Client: The target is an OmpA-like domain-containing protein from Flavobacteriaceae, possibly just one domain of it. The site is a helical face and a neighbouring loop, and the binder is an antibody Fv.

Target: MYFDFDRYNIRKDAAVELAKILVAMEEYPEIVINIESHTDQRGSEEYNEILSAKRAASTRSWLIENGIAVERLTAKGYGESQPLINCNEGDCSDDDHQLNRRSVFLVQE

Starting Fv: VH: EVQLVESGPSLVKPSQTLSLTCSVTGDSKTPMNWNWIRKFPGNKLEFMGYIFDTGLAYYKPSLKSRISITRDTSKNQYFLQLNSVTAEDTATYYCARDIFFFSAGGETMAYWGQGTSVTVSS VL: DIQMTQTTSSLSASLGDGITISCRASQDISNYLNWYQQKPDGTVKLLIYYASNLQSGVPSRFSGSGSGTDYSLTISNLEQEDIATYFCQQNSGLLYTFGGGTKLEIK

Co-folded model of the target and the binder:
Amino acid sequence: MYFDFDRYNIRKDAAVELAKILVAMEEYPEIVINIESHTDQRGSEEYNEILSAKRAASTRSWLIENGIAVERLTAKGYGESQPLINCNEGDCSDDDHQLNRRSVFLVQE
Amino acid sequence: EVQLVESGPSLVKPSQTLSLTCSVTGDSKTPMNWNWIRKFPGNKLEFMGYIFDTGLAYYKPSLKSRISITRDTSKNQYFLQLNSVTAEDTATYYCARDIFFFSAGGETMAYWGQGTSVTVSS
Amino acid sequence: DIQMTQTTSSLSASLGDGITISCRASQDISNYLNWYQQKPDGTVKLLIYYASNLQSGVPSRFSGSGSGTDYSLTISNLEQEDIATYFCQQNSGLLYTFGGGTKLEIK
């Protein structure tokens, strides 16, 4: 699921993806999900660490408020350290930066 | 009912460290950020920093060299340390808990403690 | 830092009146603006979030409006319990900042 530049709010398209995760977690009550969140490679590493932590917390909080037990979820921000598209070599489009601004859901078991 | 209570000394001498505790009670279903805010005698509010449930903290840049925010999750307590205080640190100190307004407002400080007054004086 | 300005530091009005308190940001904050009430006893309550959304339990005589850099809190039908200082605060950036406050007195 994706975020706007410099934002951590849940977009409408992201809420649709979260609803699918919610349904899967309700169907499979033993599933634990690790939420990992990221920024694009613009701005400082220190700022991006905090921004990604806010994205992870926002994503997790949405699922908790929709009924998922807190012990079934973890949330961690990685700042700009794990890009899908490496923009430090230059030549990234706005769409490339968008692919990096994301939360990822990993099944733990 | 989530309740926040700030505690600590009401008088601190200049150059010492101010140490405050925020104690939290009641059911909390969502891990959230915990904020420290202070109000100066002129009724001006200053955001000081927040801490995530993971232990990661963010500080106002002008305070960063002398502030520390920490937590003890087993006791549901959050701590503020402010080093090398002066009379300018005389204020009422608040802790506050965020709520997420996911599609609208983001993280917003919806729950506040009553505040604790701290005077820095020799 | 995003500076928040409340040009009116104090305001006097009569019971039953309506009032408006203004708040201006030094840059576009895209409605990431909240309003707080601080009572004389020091207690603080969230009134309005995201410029115009009323927090649960807040009377409907409170309303928020604005966009971009200019925002307002309106209180209609003033009551004695509305004696307080009102603060705007932005959460557009990671560093939250507050306006200087507007003290409301009932004459």

Consultant: All structures and binding effects here, however believable, are computed rather than measured. Numbering runs sequentially along each chain, not by an antibody scheme. Binder residues carry VH or VL; the rest are the target's.

Client: What does the first round, VL G93N in CDR-L3, do?

Consultant: The Fv is expected to be a weaker binder. The glycine has no steady contact, and asparagine only grazes D6, R7 and Y47. VL N91 gains a backbone hydrogen bond to R7, but VH P31 leaves R60 and V70, and VH F52 leaves I50, suggesting a small shift in pose.

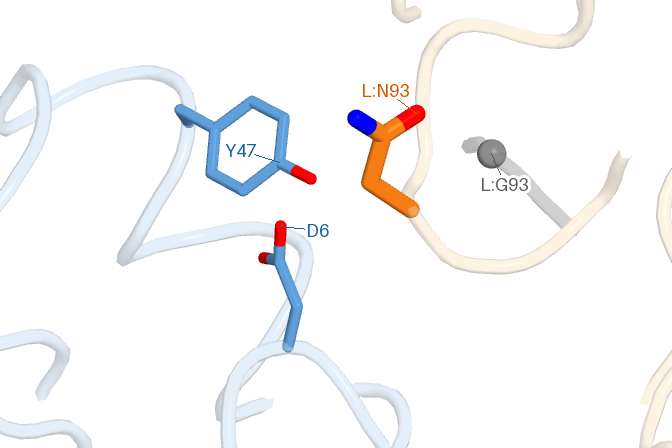
VL G93N near D6 and Y47, with the old side chain gray, the new one orange and target residues blue. In every panel, a dashed line is a polar contact in that particular model; the text goes by what most predictions agree on, which may be fewer bonds.

Client: How about VH D53Q + VH F102W + VL L94F?

Consultant: A much weaker binder is expected. In CDR-H2, neutral glutamine loses aspartate's salt bridge to R60. The tryptophan in CDR-H3 stays against W62 and hydrogen-bonds to E65, while the phenylalanine in CDR-L3 adds Y8 to leucine's contacts. The lost charge pair is a suspect, but no edit is isolated.

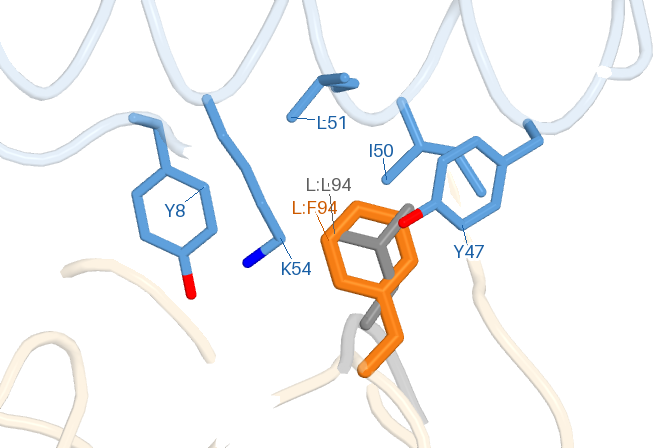
VL L94F with Y8, Y47, I50, L51 and K54.

Client: And VH A57T + VL Y32D + VL N91I?

Consultant: That is expected to be a weaker binder. In CDR-L1, tyrosine lies against R7 and hydrogen-bonds to it and N9; aspartate offers only a salt bridge to R7, perhaps a poor trade. The other edited positions make glancing contact before and after.

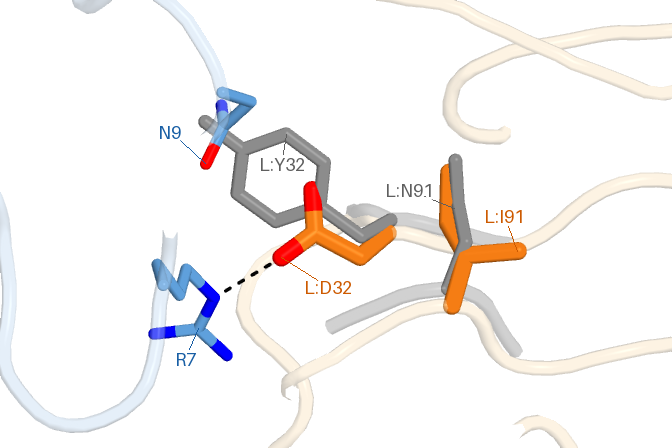
VL Y32D + VL N91I near R7 and N9, with the old binder laid onto the new pose.

Client: What about VH F102L alone?

Consultant: This is expected to be a stronger binder, and it becomes the parent sequence. Leucine keeps phenylalanine's contacts with W62 and E65, and nearby VH F100 now reaches W62. The smaller hydrophobic side chain may let CDR-H3 settle more snugly against the helix.

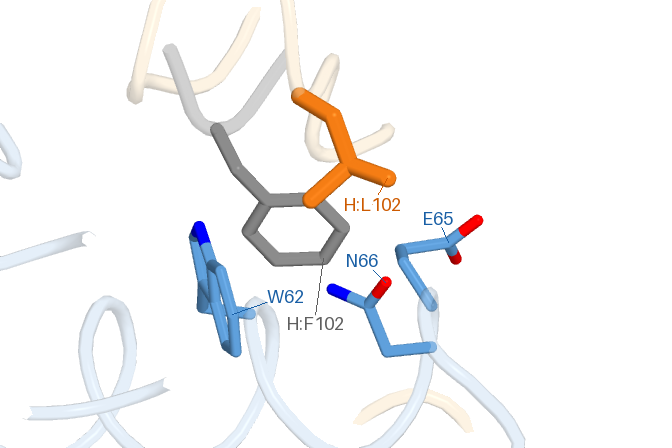
VH F102L beside W62, E65 and N66, with the old binder laid onto the new pose.

Client: What comes of VH D53Y?

Consultant: The expectation is a much weaker binder. The salt bridge to R60 disappears, and tyrosine merely brushes A57. Glutamine loses that bridge too, so this position probably needs a negative charge facing the arginine.

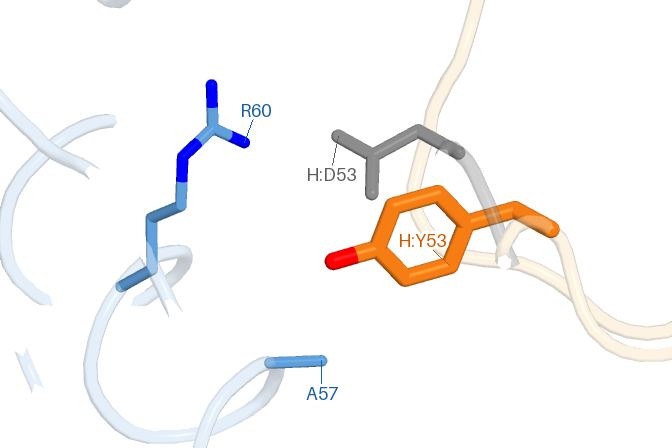
VH D53Y with A57 and R60.

Client: Next is VH L102I + VH G105R + VL G93Y.

Consultant: It is expected to be a weaker binder than the parent sequence. Isoleucine trades leucine's packing against W62 and E65 for a backbone hydrogen bond to E65. Arginine in CDR-H3 loses glycine's backbone pairing with I10, possibly because it cannot adopt the same loop shape. The tyrosine's new contact with D6 apparently does not compensate.

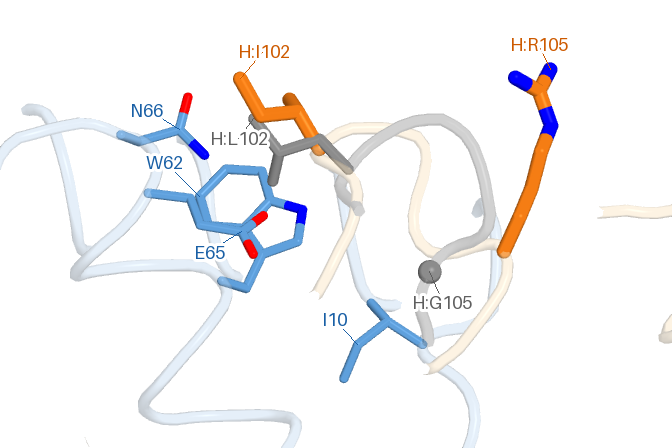
VH L102I + VH G105R near I10, W62, E65 and N66.

Client: And VH Y50L + VH T54Q + VH L56V + VL G93S?

Consultant: Together they give what is expected to be a much weaker binder. In CDR-H2, leucine loses tyrosine's contact with K54, and the shorter valine meets A53 instead of E49 and I50. Glutamine and serine add hydrogen bonds involving backbone, with A53 and Y8 respectively, but the lost packing may matter more.

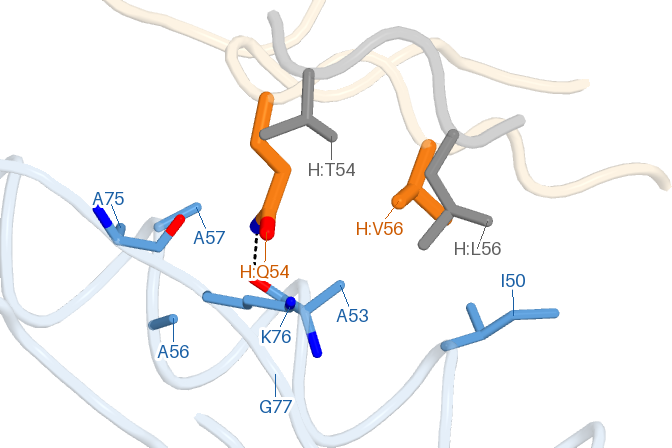
VH L56V + VH T54Q near I50, A53 and A57.

Client: How does VH F100L + VH E107Y + VL L94I + VL Y96F fare?

Consultant: A stronger binder is expected, and the edits all enter the parent sequence. In CDR-H3, tyrosine gives up glutamate's salt bridge to K54 but rests against K54 and Y8, with a backbone hydrogen bond to Y8. VH L100 touches Y8 and S58, covering less helix than phenylalanine. In CDR-L3, isoleucine keeps Y47 and I50 from leucine's wider patch, and phenylalanine lacks the hydroxyl that bonded to K54, which VH Y50 now hydrogen-bonds instead. Burying the new tyrosine ring may help, though the credit cannot be divided.

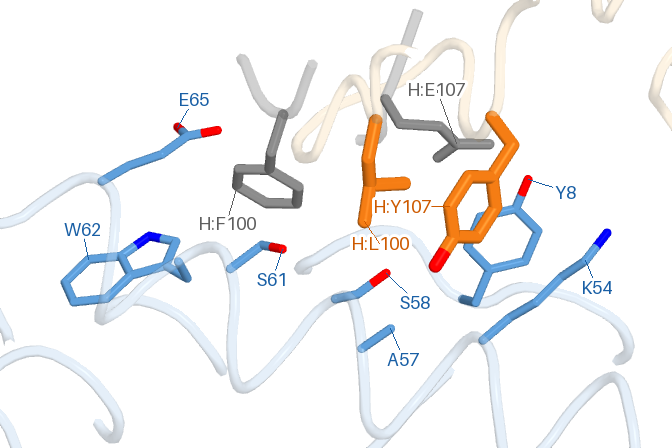
VH F100L + VH E107Y with Y8, K54, S58, S61 and W62.

Client: What of VH Y58D + VH L102S + VH S103F + VL I94V?

Consultant: This is expected to be a much weaker binder, and no reliable placement emerges, so the new contacts are unknown. In the parent sequence, VH Y58 of CDR-H2 covers E46 and I50, VH L102 spans I10 and the helix around W62, VH S103 has a backbone hydrogen bond to N9, and VL I94 meets Y47 and I50. Shrinking several packing side chains and putting an acid near E46 could both hurt.

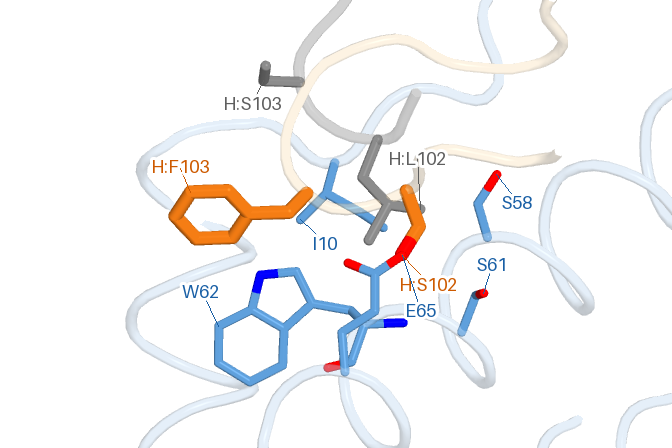
VH L102S + VH S103F, shown with I10, S58, S61, W62 and E65.

Client: And VH S103G + VH Y107N + VL S30D + VL F96L?

Consultant: Here a weaker binder is expected. Asparagine hydrogen-bonds to K54 but loses tyrosine's packing against Y8 and K54, a plausible cost. Glycine's backbone bonds to S58 rather than N9, and leucine loses phenylalanine's faint touch on K54. The aspartate in CDR-L1 gains a salt bridge to R7, seemingly too little to offset this.

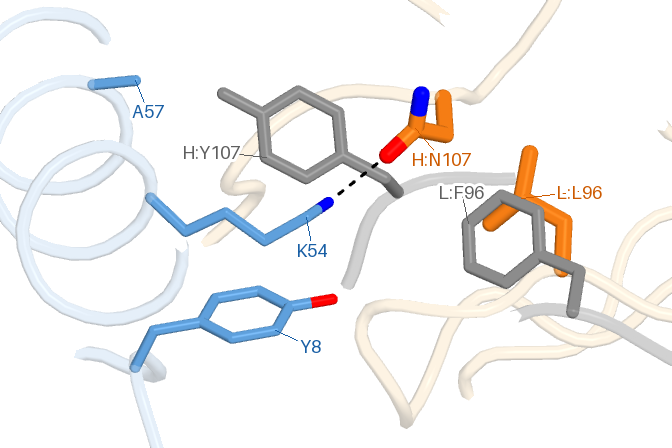
VH Y107N + VL F96L near Y8, K54 and A57.

Client: What about VH L56T + VL S30D + VL S92F + VL F96Y?

Consultant: The result is expected to be a much weaker binder, with a pose too uncertain to read. VH L56 normally lies against E49 and I50, whereas the edited VL positions only skim the target. Threonine, like valine earlier, may be too short, but neither appears alone.

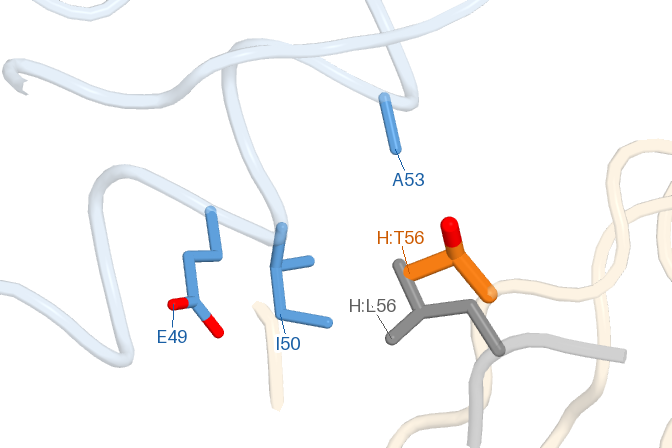
VH L56T, shown with E49, I50 and A53.

Client: Then VH L100F + VH T108A + VL G93N?

Consultant: This combination is expected to be a stronger binder and is the new parent sequence. Where leucine meets Y8 and S58, the restored ring spreads across I10, S58, S61, W62 and E65. VH D98 gains a salt bridge to K54, while VH position 108, in CDR-H3, has no steady contact either way. VL N93 hydrogen-bonds to D6, which it only grazes in the first round, so its value may depend on its surroundings.

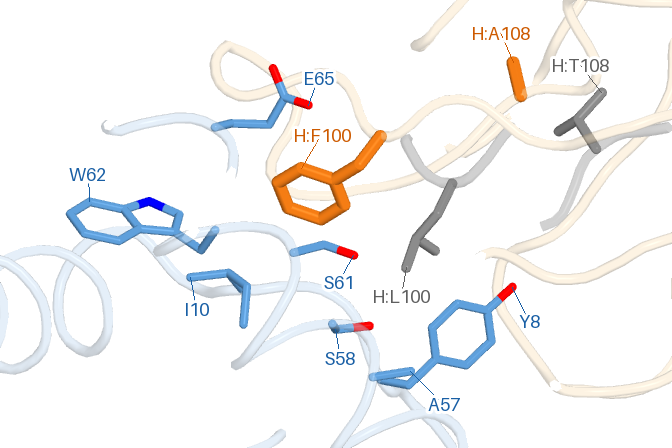
VH L100F + VH T108A with Y8, I10, S58, S61, W62 and E65.

Client: What does VH Y58T do?

Consultant: It is expected to be about as strong a binder, and the parent sequence stays. Threonine touches I50 as tyrosine does, so the ring seems dispensable. VH Y50 loses I50 and K54, but VH Y107 picks up K54.

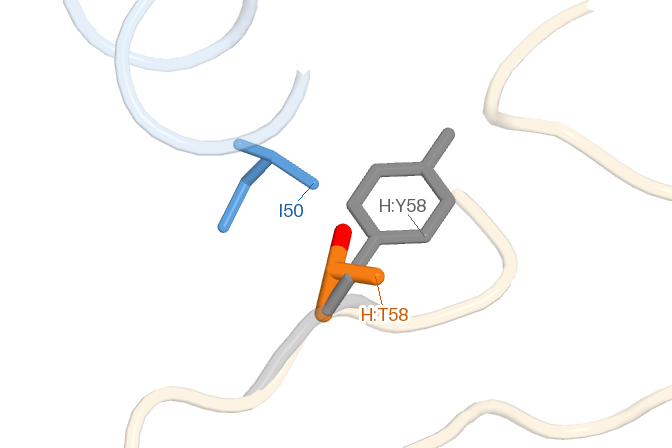
VH Y58T beside I50.

Client: And VH F100W?

Consultant: With tryptophan, the Fv is expected to be a much weaker binder. It keeps I10, W62 and E65 but loses S58 and S61. The hydrogen bonds from VH G105 to I10 and from VH Y107 to the helix backbone also go, suggesting that the larger ring displaces CDR-H3.

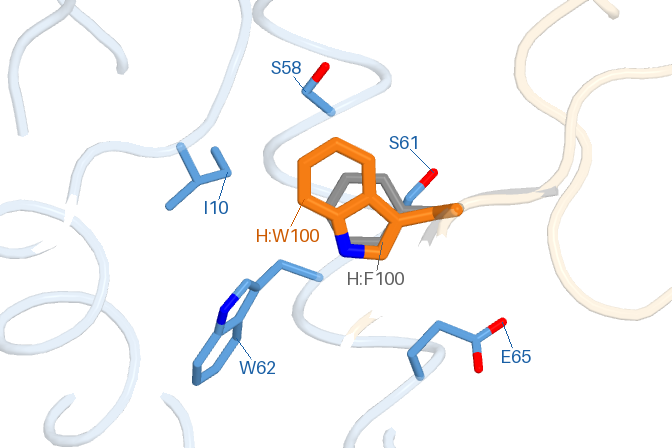
VH F100W among I10, S58, S61, W62 and E65.

Client: How about VL I94F?

Consultant: A much weaker binder is expected. Phenylalanine meets Y8, Y47, I50 and L51 just as isoleucine does, so its own contacts do not explain the drop. VL D28 in CDR-L1 loses its salt bridge to R7, perhaps because the ring's bulk shifts VL.

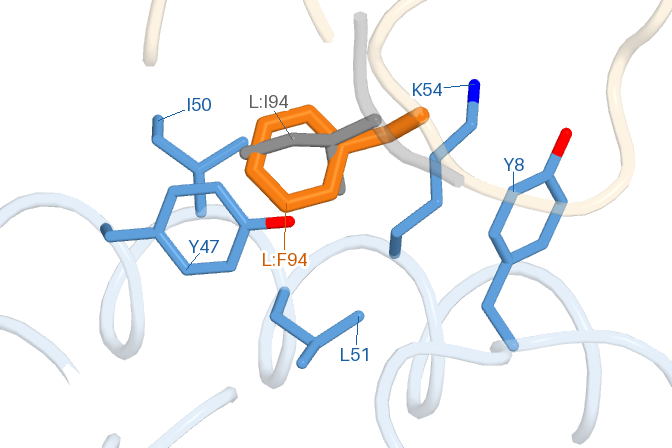
VL I94F among Y8, Y47, I50, L51 and K54.

Client: Which design comes out best overall?

Consultant: The one carrying VH F102L + VH E107Y + VH T108A + VL G93N + VL L94I + VL Y96F. It is expected to be a much stronger binder than the start, and its interface is confidently modelled.

Final Fv: VH: EVQLVESGPSLVKPSQTLSLTCSVTGDSKTPMNWNWIRKFPGNKLEFMGYIFDTGLAYYKPSLKSRISITRDTSKNQYFLQLNSVTAEDTATYYCARDIFFLSAGGYAMAYWGQGTSVTVSS VL: DIQMTQTTSSLSASLGDGITISCRASQDISNYLNWYQQKPDGTVKLLIYYASNLQSGVPSRFSGSGSGTDYSLTISNLEQEDIATYFCQQNSNILFTFGGGTKLEIK

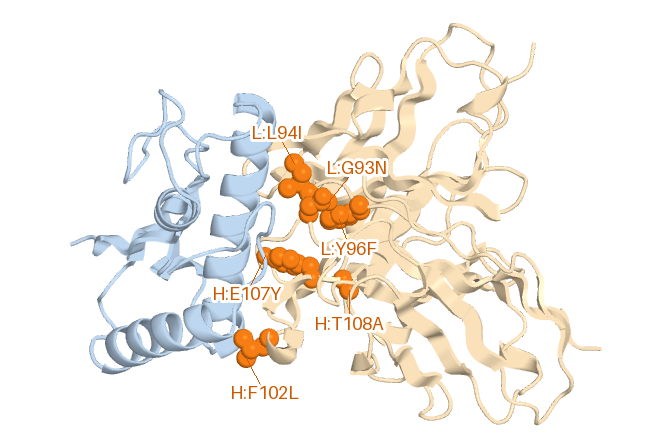
The final complex, with the target pale blue, the binder pale orange and side chains that differ from the start as orange spheres.

Client: So what does this target want from a binder?

Consultant: The predictions favor an acid at VH 53 facing R60, and closely fitted hydrophobic side chains: phenylalanine at VH 100 and leucine at VH 102 around W62, and isoleucine or leucine at VL 94 against Y47 and I50.

With less certainty, since these change only in groups, they favor tyrosine at VH 107 between Y8 and the helix, glycine at VH 105 for backbone pairing with I10, and VH Y50 and VH L56 over I50. The best design also pairs VH D98 with K54 and meets the loop from D6 to N9 with polar VL side chains, including VL Y32. VH 58 tolerates threonine.

They argue against removing the charge at VH 53, against tryptophan at VH 100 or phenylalanine at VL 94, and against trading broad packing for scattered polar contacts.